User: How does this 70-residue minibinder sit on its target, a bacterial cupin type-2 domain-containing protein?

Target: MPPSFGNLFAGLGCPVEGEVFEDLLRLGRLRIERILSSEYRDGELYDQSQDEWVCLLQGTARLWIDGETVRLEAGDYRFIPAHTPHRVLETSREPHCLWLAVHLHPEGGEEPVAPSE

Starting binder: RLSAAEQAERIARRVQSPEFRRLASAESRRYIRARLKITRAAFRESGENSDEFQYELQRLRRSIRFYFPQ

Predicted complex (target, then binder):
């Protein structure tokens, strides 16, 4: 269970190759995470079922979102609606990008849930 | 062309390989194993086409991209 408080800039000193995701909140349809990204280019294309609001807290990045290229600096945020194709074009190295991402997943299916096992 | 379940299975084999043990630090291996466990749990609980499994699979793919670029 994630702690009830914290600091988004804590624990940034560990070098991680790729991207590291820290779950900050999992509450019903809501997911909040912190993302630390090493430098990379030409990220994979994504087309996701959840809405995403993402804020760059540190570093710089370029995103492609449904035909539009945008540059983000620390403090910039962008809403990416569900089913919107997007990809990261590049992320900075010094400093590494630190992101706060808020996801709102679609309401769950009406699938019956088996009793706990 | 791989299904989401096949992608997860391929990643599971890669992260258990001797090549991965050589490429990744102990800390990175622990982190990636934890993400794999979460992804597998999402598959079991919600199925291949669920939003939860797709979300966790994407996170897992992004966490290993540096080690397995294709």
């Amino acid at each position: 269970m994630p702690p009830s408080f914290g600091n988004l800039f804590a624990g940034l000193g560990c070098p991680v190759e790729g991207e590291v995701f820290e779950d900050l909140l999992r509450l019903g349809r809501l997911r909040i995470e912190r993302i630390l990204s090493s430098e990379y280019r030409d990220g994979e294309l994504y087309d996701q079922s959840q809405d995403e609001w993402v804020c760059l807290l540190q570093g710089t990045a370029r995103l492609w979102i449904d035909g539009e290229t945008v540059r983000l600096e620390a403090g910039d945020y962008r809403f990416i609606p569900a089913h919107t194709p997007h990809r990261v074009l590049e992320t900075s190295r010094e400093p590494h990008c630190l992101w706060l991402a808020v996801h709102l997943h679609p309401e769950g299916g009406e699938e019956p849930v088996a009793p706990s096992e | 062309r791989l299904s989401a379940a096949e992608q997860a299975e391929r990643i599971a084999r890669r992260v258990q390989s001797p090549e991965f043990r050589r490429l990744a630090s102990a800390e990175s291996r622990r982190y990636i194993r934890a993400r794999l466990k979460i992804t597998r749990a999402a598959f079991r609980e919600s199925g291949e086409n669920s939003d939860e499994f797709q979300y966790e699979l994407q996170r897992l793919r992004r966490s290993i991209r540096f080690y397995f670029p294709q």

Advisor: Binder helix 4 lies across the target's strands and loops, pairing arginines with target glutamates, while helix 3 meets target C14, V20 and F21. Every structure and binding outcome here is computed, not measured. Each variant is compared with the template, the best design so far.

User: Binder Y31 touches target V20 and F21's backbone; Y55 touches target E33, H103 and H105. Y31->I + Y55->A would impair predicted recognition. True?

Advisor: True, severely. No reliable pose emerges. Losing both rings probably removes important packing, though their effects cannot be separated.

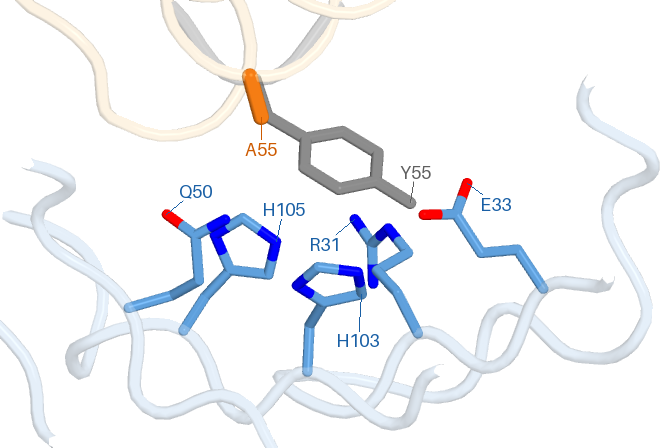
Y55->A overlaid on the template's pose near target E33, H103 and H105, with old side chains gray, new orange and target residues blue. The close-ups each come from a single predicted structure, whose polar contacts are dashed; the description keeps to bonds found in a majority of the models.

User: Does Y55->W alone, replacing that hydrogen bond to target E33, weaken or strengthen predicted binding?

Advisor: It strengthens it greatly, giving a new template. W55 rests against target R31, E33, H103 and H105. The broader ring seems to outweigh the lost hydrogen bond.

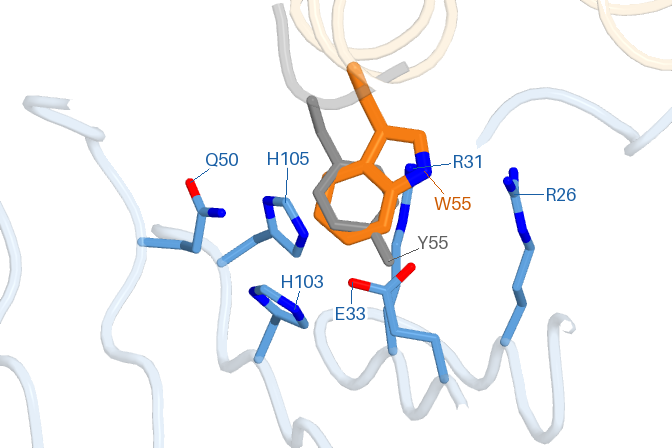
Y55->W beside target R31, E33, H103 and H105.

User: Binder R59 lies against target F21 and pairs with E33. Is predicted binding worse after R59->K?

Advisor: Yes. Lysine keeps both partners and adds target D23, but approaches the positive target R26. That repulsion, or losing arginine's flat tip, may be the cost.

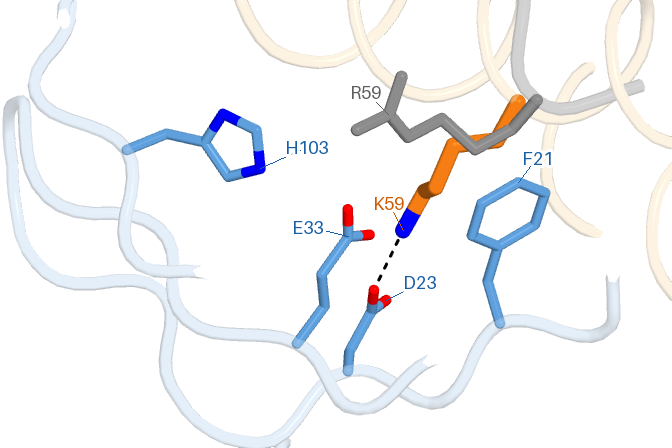
R59->K near target F21, D23 and E33.

User: Binder A41 has no lasting target contact, and S63 grazes target E17, E19 and F21. A41->I + S63->W would impair predicted recognition. True?

Advisor: True, badly, and the model finds no convincing placement. Tryptophan may crowd the interface, or isoleucine may disturb helix 3.

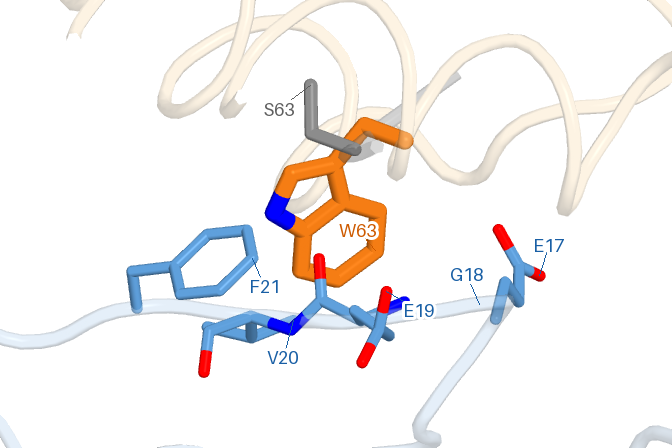
S63->W overlaid on the template's pose, near target E17, E19 and F21.

User: Binder Y31 hydrogen-bonds to target F21's backbone; R65 pairs with target E19 and touches Y40. Does Y31->F + R65->K weaken or strengthen predicted binding?

Advisor: It weakens it greatly, and the binder shifts. F31 touches target V20 but cannot make the hydrogen bond, while K65 turns to target E44. Either change could be responsible.

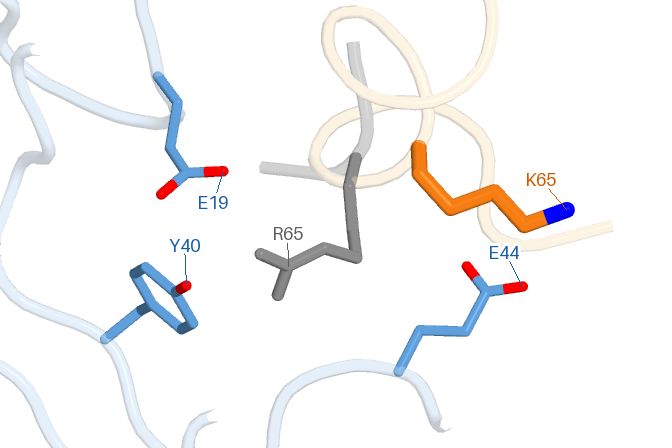
R65->K near target E19, Y40 and E44.

User: Binder R35 forms a salt bridge with target D23, as E52 does with target R26 and R31. Is predicted binding worse after R35->Y + E52->D?

Advisor: Yes. D52 keeps its partners, while Y35 hydrogen-bonds to target F21's backbone and binder Y31 loses its bond there. The tyrosines may compete.

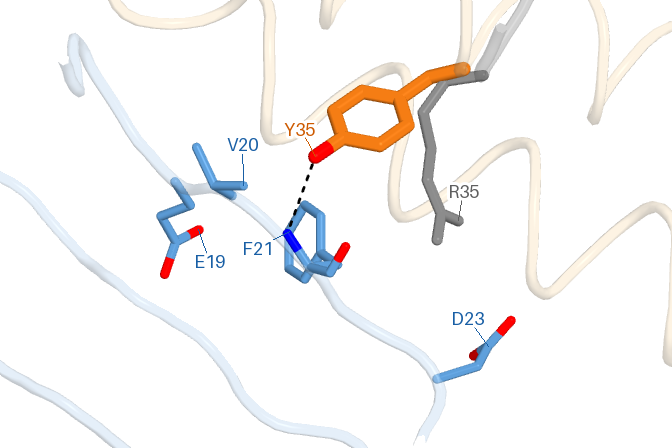
R35->Y near target F21 and D23.

User: Binder loop residue N49 has no lasting target contact; R65 meets target E19 and Y40. N49->R + R65->H would impair predicted recognition. True?

Advisor: Not true; predicted recognition improves, and both substitutions enter the template. H65 nestles against target Y40 and E44, R49 only brushes target E111, and binder R59 gains a hydrogen bond to target H103. The ring may suit this loop, but neither substitution is tested alone.

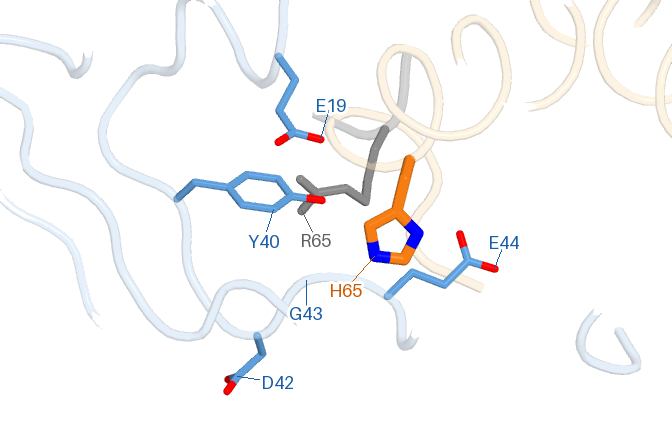
R65->H near target E19, Y40 and E44.

User: Binder E52 now only grazes target R31, and Y67 touches and hydrogen-bonds to target E17. Does E52->D + Y67->F weaken or strengthen predicted binding?

Advisor: It strengthens it, so both carry forward. D52 forms a salt bridge with target R31, F67 stays against target E17, and binder S28 gains a bond to E17's backbone. The hydroxyl looks dispensable. Credit is uncertain, especially since D52 also appears in a poorer variant.

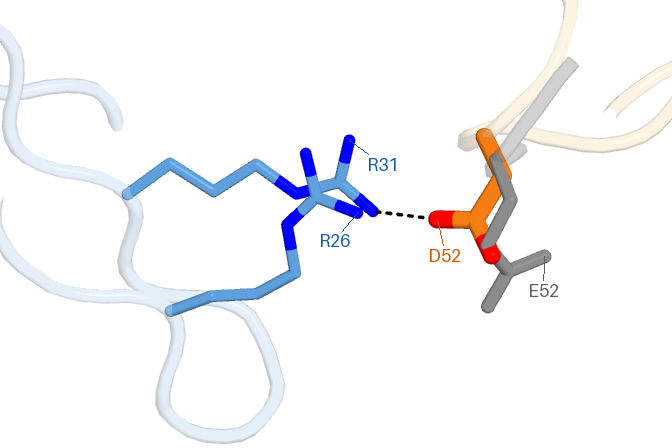
E52->D near target R26 and R31.

User: Binder W55 covers target R31, E33, H103 and H105. Is predicted binding worse after W55->Q?

Advisor: Yes, far worse, with no dependable pose. Glutamine can hydrogen-bond but probably lacks the broad surface this patch needs.

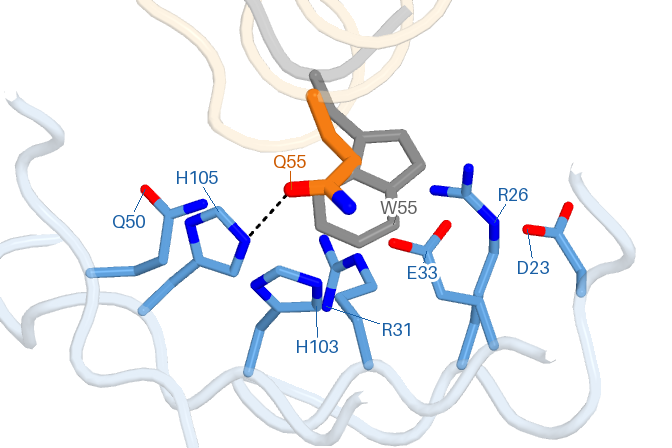
W55->Q near target R31, E33, H103 and H105.

User: Binder R35 now only skims target F21. R35->I would impair predicted recognition. True?

Advisor: True, severely, and no credible complex emerges. So faint a contact does not explain the loss.

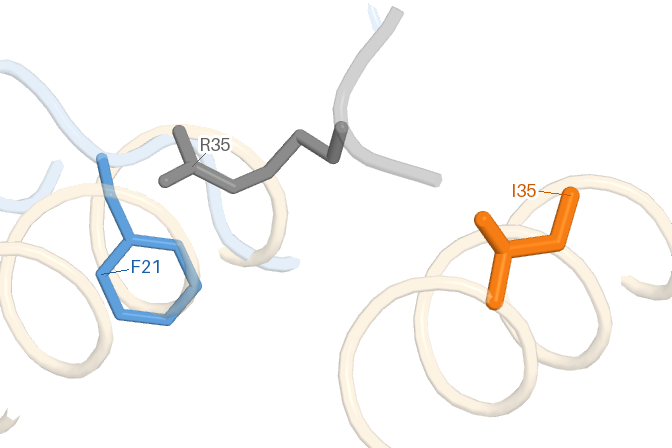
R35->I overlaid on the template's pose, near target F21.

User: Binder D51 touches target H105; R59 engages target F21, E33 and H103. Does D51->E + R59->Q weaken or strengthen predicted binding?

Advisor: It weakens it greatly, leaving the placement unresolved. Glutamine cannot form the salt bridge to target E33, a plausible cause, though E51 may contribute.

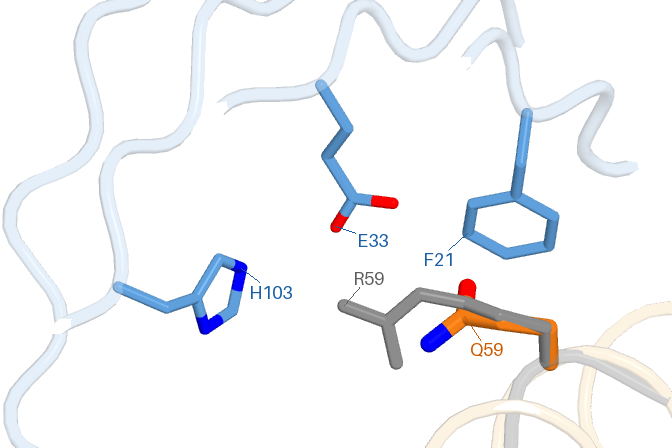
R59->Q overlaid on the template's pose, near target F21, E33 and H103.

User: Binder E27 rests against target P15, and D51 against target H105. Is predicted binding worse after E27->H + D51->T?

Advisor: No, about the same, and the template stays. H27 meets target C14, and T51 still touches target H105. Neither position appears to require its negative charge.

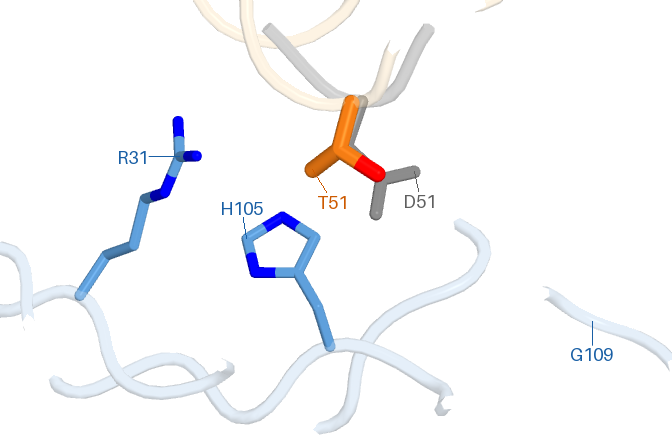
D51->T near target R31 and H105.

User: In a binder loop, A24 brushes target E17 and S25 hydrogen-bonds to it. A24->R + S25->K would impair predicted recognition. True?

Advisor: True, by a wide margin. The binder shifts, neither new residue holds the target, and binder S28 loses its bonds to target E17. Close hydrogen bonding seems more useful here than added positive charge.

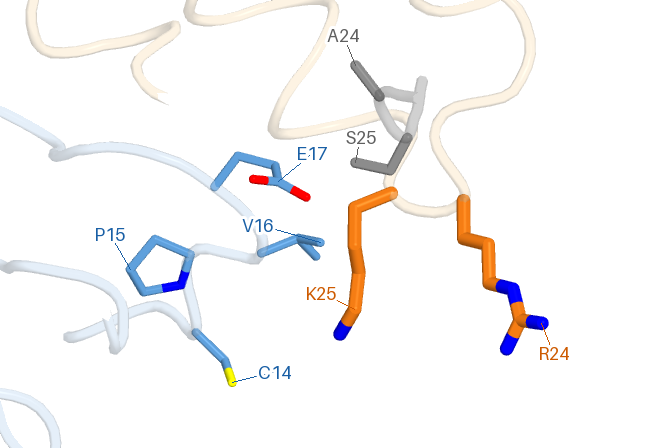
A24->R + S25->K near target P15, V16 and E17.

User: Binder F67 leans on target E17. Does F67->E weaken or strengthen predicted binding?

Advisor: It weakens it greatly. E67 makes no lasting contact, probably because it gives up the ring and brings negative charge toward target E17.

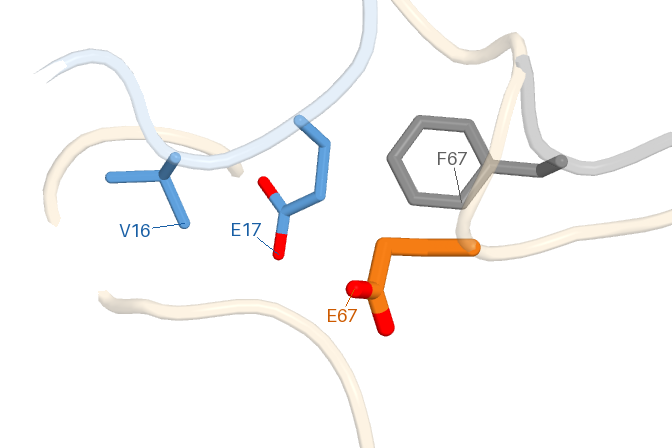
F67->E near target V16 and E17.

User: Binder R49 grazes target P112, and W55 covers target R31, E33, H103 and H105. Is predicted binding worse after R49->D + W55->Y?

Advisor: Yes. D49 stays clear of the target, while Y55 restores the hydrogen bond to target E33. The drop fits the earlier preference for tryptophan, though the charge reversal may also matter.

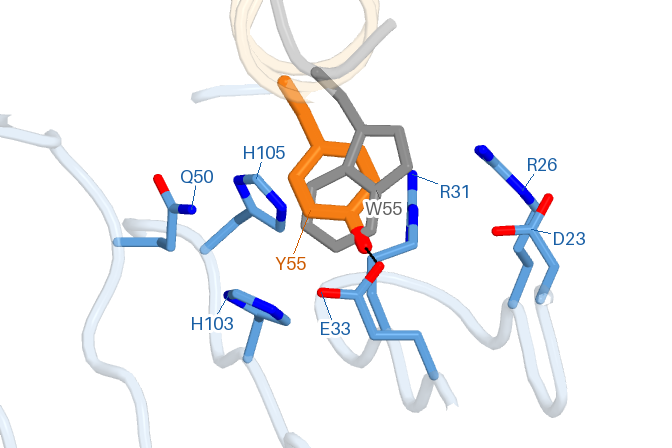
W55->Y near target R31, E33, H103 and H105.

User: Binder S28 hydrogen-bonds to target E17, and R35 skims target F21. S28->G + R35->N would impair predicted recognition. True?

Advisor: True, severely, with no trustworthy pose. Glycine removes the hydroxyl and may loosen helix 3, but every variant replacing R35 fares worse, so the cause is unclear.

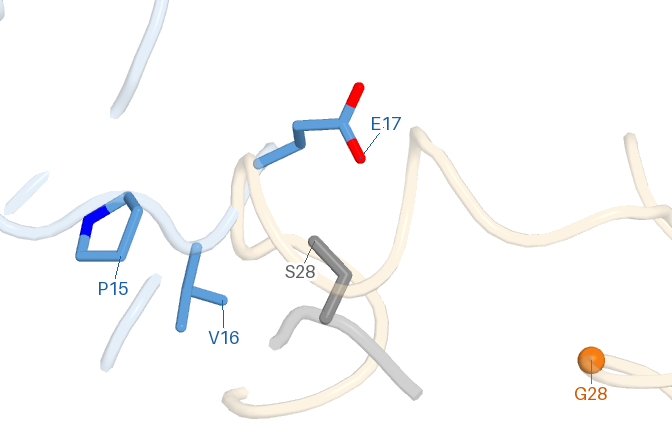
S28->G overlaid on the template's pose, near target V16 and E17.

User: Which design comes out best?

Advisor: The one carrying N49->R + E52->D + Y55->W + R65->H + Y67->F, with a confidently modelled interface and far better predicted binding than the start.

Final binder: RLSAAEQAERIARRVQSPEFRRLASAESRRYIRARLKITRAAFRESGERSDDFQWELQRLRRSIHFFFPQ

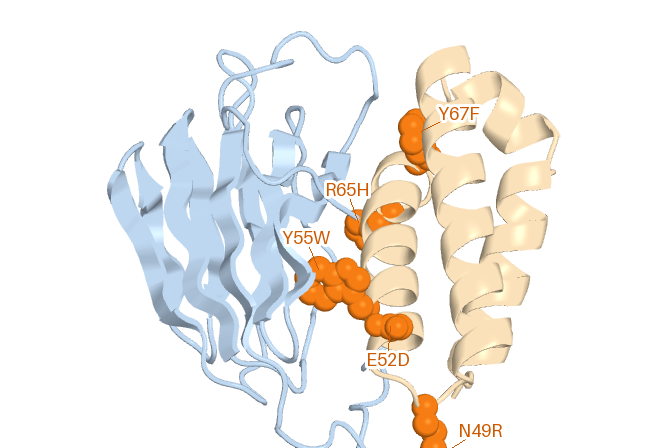
The final complex, target pale blue and binder pale orange, with side chains changed from the start as orange spheres.

User: What does this target want from a binder?

Advisor: The predictions favor a large aromatic at binder 55, tryptophan above the others tried, against target R31, E33, H103 and H105. They prefer arginine at binder 59, bridging target F21, E33 and H103, and an uncharged ring at binder 67 beside target E17.

Evidence from paired substitutions is less certain. It supports serines at binder 25 and 28 for target E17, tyrosine at 31 for target F21's backbone, aspartate at 52 for target R31, and histidine at 65 beside target E44. Binder 27 and 51 seem tolerant.

The predictions argue against shrinking binder 55, making 67 acidic or replacing R35, despite its faint contact. They also suggest caution with bulk at binder 63 and long positive side chains at 24 and 25.